# Mutations at the interface of a minibinder and a DUF7793 protein

An isoleucine projects from a helix of the target, a DUF7793 domain-containing protein from Flavobacterium, and meets the first and third helices of a 64-residue minibinder. All interfaces described here are generated by a model, and their effects on binding are calculated rather than measured.

Target sequence: MTELENEFIRFWIVDGILYSKFKREVNFDLDIIKKLIETRHAISNNVNQYWCYDVKEANEFPKECRDYADIHGQDFLFACALVINSHIQKFLFNTFLKLKKSKIPFQAFTDNEKAMEWLMEIKAKNES

Starting binder: MTEKERKQLAYVKREGLKFIKKFINSKEELRGIVAELEKMLAANPGSSITADSIKVLKQWLKDN

Folding the sequences together gives this model.
Amino acid sequence: MTELENEFIRFWIVDGILYSKFKREVNFDLDIIKKLIETRHAISNNVNQYWCYDVKEANEFPKECRDYADIHGQDFLFACALVINSHIQKFLFNTFLKLKKSKIPFQAFTDNEKAMEWLMEIKAKNES
Amino acid sequence: MTEKERKQLAYVKREGLKFIKKFINSKEELRGIVAELEKMLAANPGSSITADSIKVLKQWLKDN
């Protein structure tokens, strides 16, 4: 399975990188974050992924959803590149990541191509 | 303060408030980010983005 979607997000795999794009603007609630993670796990099929996670259409991410994602959102991942639409948010998020003890490499970007390049670098290193 | 500096501070404030709303679970997390930014500013005192970010986040902590 190299492509899967639900009513609000599409996932696809190209060259060993998992991509996702929201189909519309999304304000998260617990139901949406559970369905997102479920759909990502389904396309992953018990194989760890290098995820290019584009969140430009995600507007609100309440604490309940963030707590759920912290527990369940990192399974089946080798690395995650978060793509956002603001250099300030990227700067602050990457500063915040220095304080978190993430199990996997995790970094924010404002450019999808740079996010992909970073993931490919990690993939090449891991598979060499 | 120059018009360029005012525009940058306004931009940092707008985007910093969005960051807090999207990603921060507690004031403790935000205080940790401020402490890290202060270390980064000490290492690179010319970073106006770092300085403005500290200003914005500290003001938010005071007001909330």
């Amino acid at each position: 399975m190299t492509e899967l979607e639900n009513e609000f997000i599409r996932f696809w795999i190209v060259d060993g990188i998992l991509y996702s794009k929201f189909k519309r603007e999304v304000n998260f609630d617990l139901d949406i974050i559970k369905k997102l993670i479920e759909t990502r796990h389904a396309i992953s099929n018990n194989v760890n992924q290098y995820w290019c996670y584009d969140v430009k259409e995600a507007n609100e991410f309440p604490k309940e959803c963030r707590d759920y994602a912290d527990i369940h959102g990192q399974d089946f991942l080798f690395a995650c590149a978060l793509v956002i639409n603001s250099h300030i948010q990227k700067f602050l998020f990457n500063t915040f990541l220095k304080l978190k003890k993430s199990k996997i490499p995790f970094q924010a970007f404002t450019d999808n191509e740079k996010a992909m390049e970073w993931l490919m670098e990690i993939k090449a290193k891991n598979e060499s | 303060m120059t018009e360029k500096e005012r525009k940058q501070l306004a931009y940092v404030k707008r985007e910093g408030l969005k960051f807090i709303k999207k990603f921060i679970n507690s004031k403790e997390e935000l205080r940790g980010i401020v402490a890290e930014l202060e270390k980064m500013l000490a290492a690179n005192p010319g970073s106006s983005i770092t300085a403005d970010s500290i200003k914005v986040l500290k003001q938010w902590l005071k007001d909330n």

Each mutant alters the binder and is compared with the baseline, the best design up to that point.

## E to K at position 15, N to D at position 25

Binder E15 hydrogen-bonds to target S86 and Q89, and N25, in a binder loop, to target R66. The double mutant is predicted to bind worse. K15 still touches target S86 and I88 but makes neither bond. D25 forms a salt bridge with R66 yet lies near target D67, and the backbone of binder I24 releases R66. Lost hydrogen bonds and charge repulsion may outweigh the new bridge.

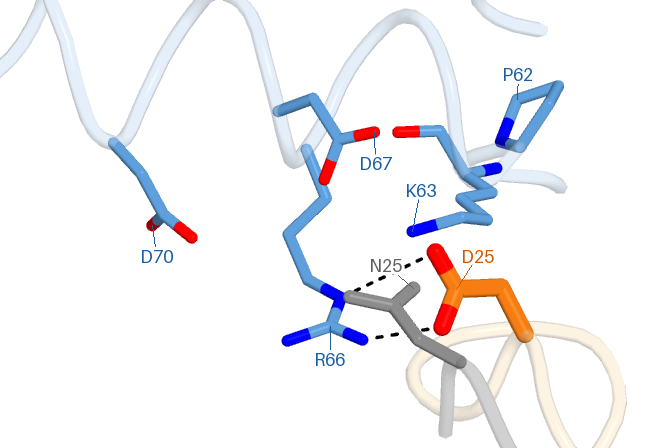
N to D at position 25, with the old side chain gray, the new one orange, and target P62, K63, R66, D67 and D70 blue. Dashes in these pictures mark polar contacts in a single prediction; the text follows the consensus of the predictions, so the two can differ.

## F to M at position 19

F19, on the binder's first helix, rests against target L92 and F93. The calculation disfavors methionine. It reaches L92 but not F93, suggesting that a flexible chain fills this space less well than a ring.

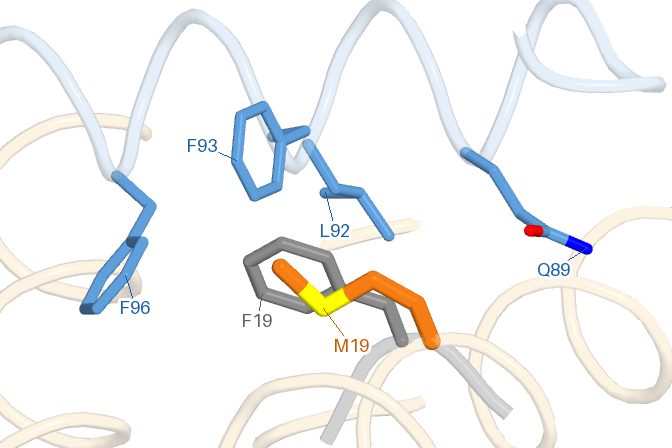
F to M at position 19, beside target Q89, L92, F93 and F96.

## E to L at position 15

Leucine replaces the glutamate that bonds to target S86 and Q89. Predicted binding is worse. L15 touches only target I88, and its side chain cannot hydrogen-bond, which probably explains the cost.

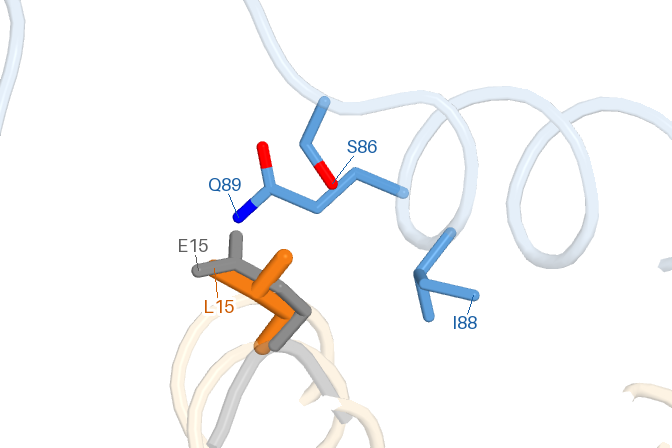
E to L at position 15, beside target S86, I88 and Q89.

## V to Y at position 12, E to F at position 29

Binder V12 contacts target I88, while E29, on the binder's second helix, contacts target F96. This pair is disfavored by the calculation. Each ring keeps its predecessor's partner, and binder N25 no longer packs against target R66. The contacts offer no clear explanation.

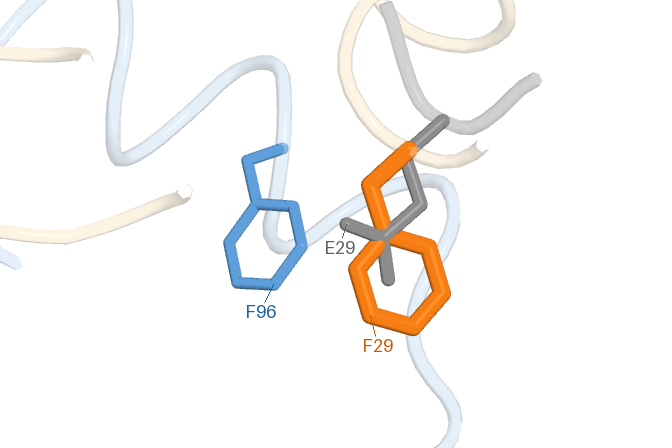
E to F at position 29, beside target F96.

## E to K at position 15, G to V at position 16

Binder E15 bonds to target S86 and Q89, whereas its neighbor G16 only grazes target I88 and L92. The mutant is expected to bind worse. V16 reaches L92 and the K15 backbone bonds to Q89, but the glutamate's bonds vanish and binder I49 leaves target I88 and F91. Either loss could contribute.

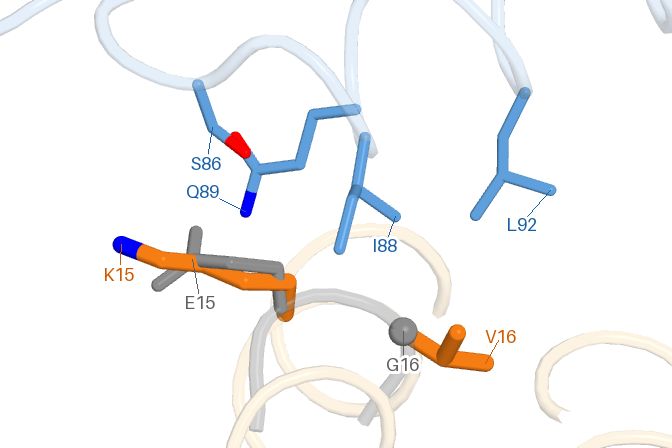
E to K at position 15 and G to V at position 16, with target S86, I88, Q89 and L92.

## I to G at position 24

Binder loop residue I24 leans on target F96 and bonds through its backbone to target R66. Glycine is favored by the calculation and enters the baseline.

G24 makes a backbone-to-backbone hydrogen bond with target F61. Binder K22 gains a bond to the backbone of target V55, and binder F19 and S26 reach target Q89 and K63, respectively, although binder N25 lets go of R66. Glycine permits backbone angles that isoleucine resists, which may let the loop settle more comfortably.

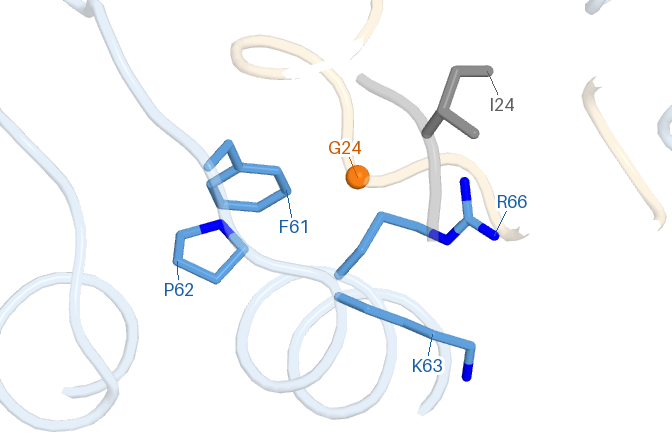
I to G at position 24, with the old binder superimposed on the new pose near target F61, P62, K63 and R66.

## Y to R at position 11, I to F at position 33

Binder Y11 lies against target I88, and binder I33 against target F96. The mutant is predicted to bind far worse. F33 spreads across target L92, T95, F96 and L99, while R11 scarcely reaches I88 and binder K22 loses its bond to target V55. Uncovering I88 or wedging in a large ring could be responsible; this pair cannot separate them.

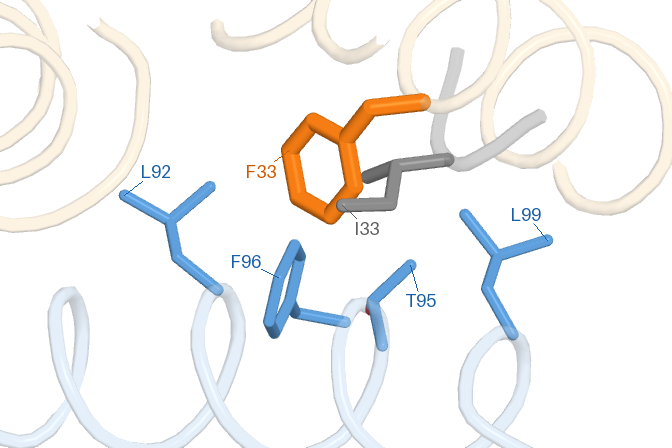
I to F at position 33, among target L92, T95, F96 and L99.

## G to I at position 24, S to V at position 26

Binder G24 bonds to the backbone of target F61, and binder S26 touches target K63. The calculation strongly disfavors these mutations. No reliable bound arrangement emerges, so the new contacts are unknown. Because the starting design forms an interface with I24, valine probably adds a cost beyond that of undoing the glycine.

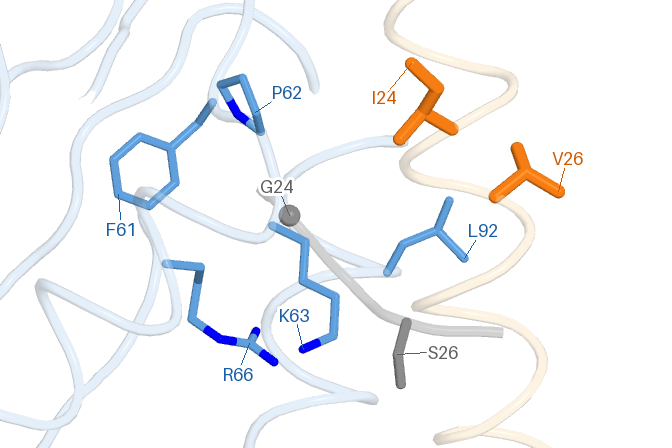
G to I at position 24 and S to V at position 26, overlaid on the earlier pose with target F61, P62, K63, R66 and L92.

## F to V at position 19

Binder F19 now contacts target Q89, L92 and F93. With valine, predicted binding is worse. The same partners remain, while binder F23 trades target L82 for F96. The smaller side chain may fill the site less completely.

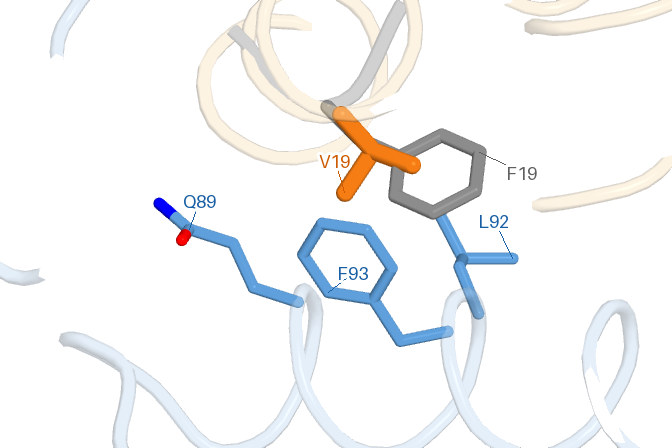
F to V at position 19, facing target Q89, L92 and F93.

## F to Y at position 19, E to N at position 29

Binder F19 sits among target Q89, L92 and F93; binder E29 touches target F96 and, in this baseline, forms a salt bridge with target R66. The mutant is predicted to bind far worse, and the model cannot place it with confidence. Burying a hydroxyl and removing the bridging charge are both plausible, unconfirmed causes.

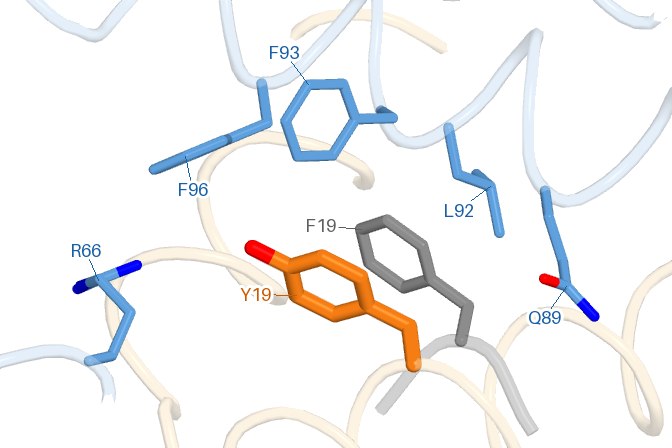
F to Y at position 19, overlaid on the earlier pose with target R66, Q89, L92, F93 and F96.

## F to H at position 19, K to I at position 21

Binder F19 touches target Q89, L92 and F93, and binder K21 shares a backbone hydrogen bond with target F61. The calculation disfavors the combination. I21 preserves that bond and touches target E60, while H19 keeps L92 and F93 but loses Q89. A smaller, more polar ring may suit this hydrophobic patch poorly, though its effect is not isolated.

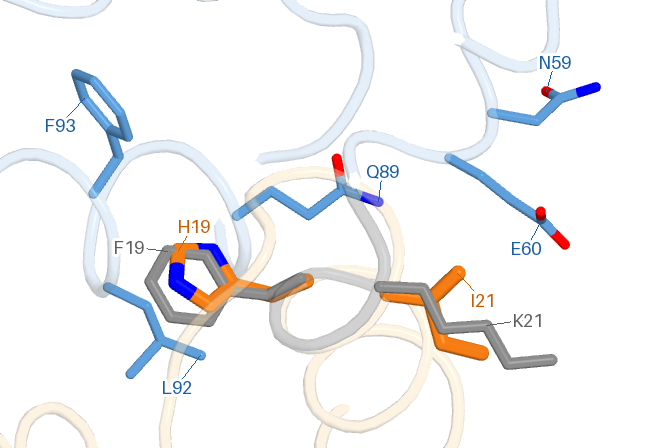
F to H at position 19 and K to I at position 21, with target N59, E60, Q89, L92 and F93.

## K to E at position 22, S to G at position 26

Binder K22 hydrogen-bonds to the backbone of target V55 and A58, and binder S26 meets target K63. Predicted binding is far worse, with no trustworthy structure of the complex. Glutamate cannot donate hydrogen bonds to backbone carbonyls as lysine does, and another glycine may loosen the loop too much.

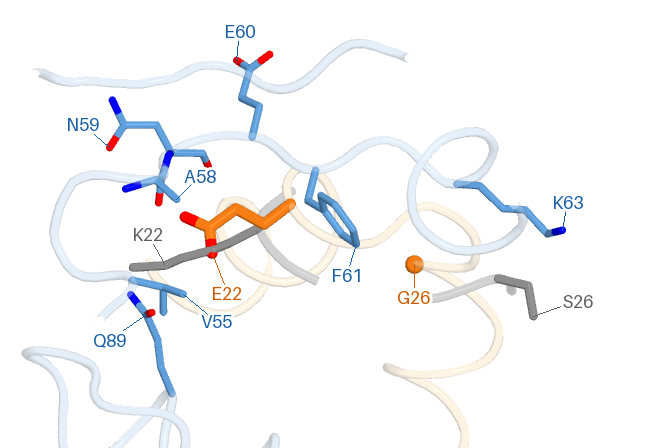
K to E at position 22 and S to G at position 26, overlaid on the earlier pose with target residues including V55, A58, N59 and K63.

## S to W at position 53

S53, on the binder's third helix, makes only glancing contact with target F91 and L92. Tryptophan is strongly disfavored by the calculation. It covers target I88, F91 and L92, yet binder K22 and G24 lose their respective bonds to target V55 and F61. Its bulk may shift the binder, gaining local packing at the expense of distant hydrogen bonds.

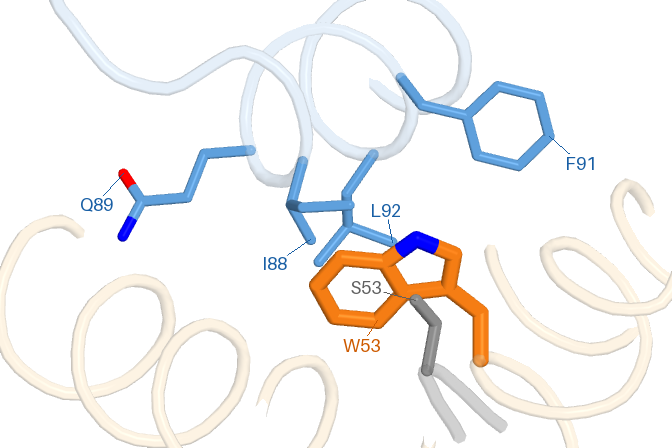
S to W at position 53, beside target I88, Q89, F91 and L92.

## L to I at position 30, M to L at position 40

On the binder's second helix, L30 has no persistent partner on the target, and M40 rests on target F91. The mutant is predicted to bind better, and both mutations join the baseline.

I30 likewise makes no lasting contact, and L40 retains F91. Binder E15, K22 and F23 gain packing against target S86, I84 and R66, respectively, while binder G24 loses its bond to target F61, and binder F23 and S26 leave target L82 and K63. Subtle repacking may reseat the binder, but neither mutation can be credited alone.

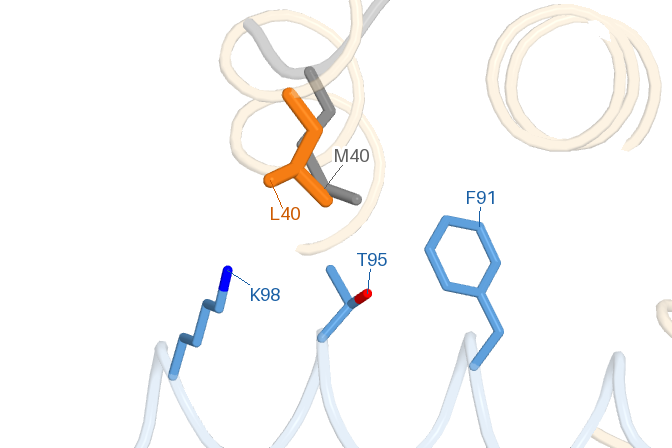
M to L at position 40, beside target F91, T95 and K98.

## V to S at position 12

Serine replaces the valine that abuts target I88. The computed result is worse binding. S12 hardly reaches I88, so lost hydrophobic contact is a likely cause.

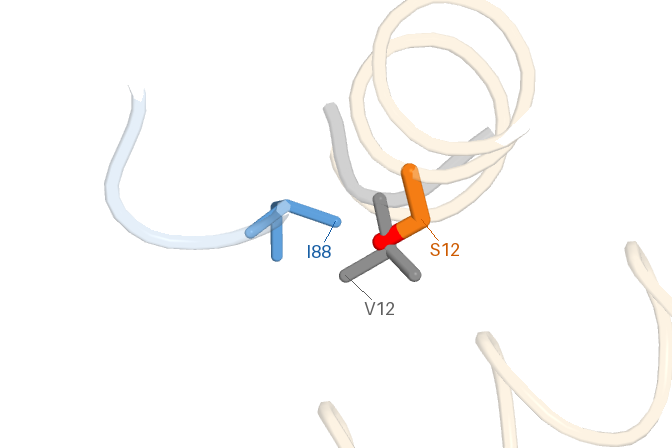
V to S at position 12, next to target I88.

## V to L at position 12

Leucine replaces the same valine beside target I88. The calculation disfavors it. L12 keeps that contact, but, as with serine, binder E15 loses packing against target S86, and binder K22 loses target F61 and I84. Valine's compact shape may therefore matter as well as its hydrophobicity.

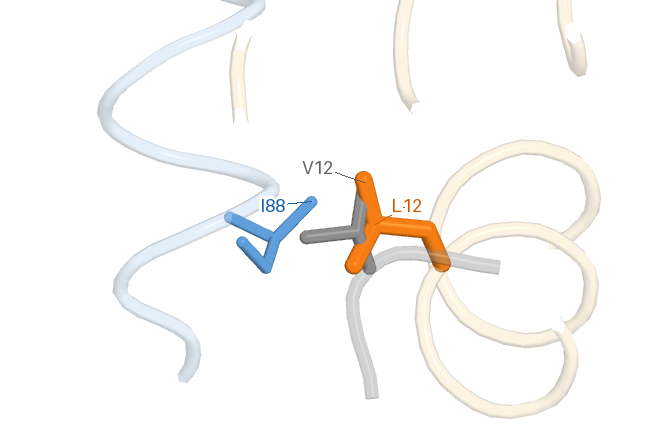
V to L at position 12, next to target I88.

## The resulting design and the target's preferences

The best design carries I to G at position 24, L to I at position 30 and M to L at position 40. It is predicted to bind far better than the start, with a confidently modelled interface.

Final binder: MTEKERKQLAYVKREGLKFIKKFGNSKEEIRGIVAELEKLLAANPGSSITADSIKVLKQWLKDN

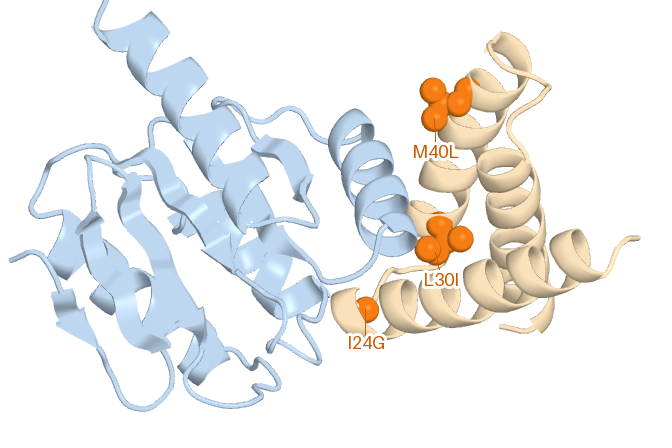
The final complex, with the target pale blue, the binder pale orange and side chains that differ from the start as orange spheres.

The predictions favor closely fitted hydrophobic side chains along the target helix from I88 to L99. Binder Y11, V12 and I49 surround target I88, and valine outperforms both serine and leucine at position 12. Binder F19 covers target L92 and F93, and every mutant replacing it is disfavored. Binder F23 also meets F93, while binder I33 meets target F96, and binder L37 and L40 meet target F91.

Around this patch, the favored designs keep specific polar partners: binder E15 for target S86 and Q89, binder K22 for the target backbone at V55 and A58, and binder E29 for target R66. In the binder loop, the predictions favor glycine at position 24 with serine retained at 26. They argue against removing those polar groups or adding bulk at position 53, and possibly at 33, where broader contact accompanies much worse predicted binding.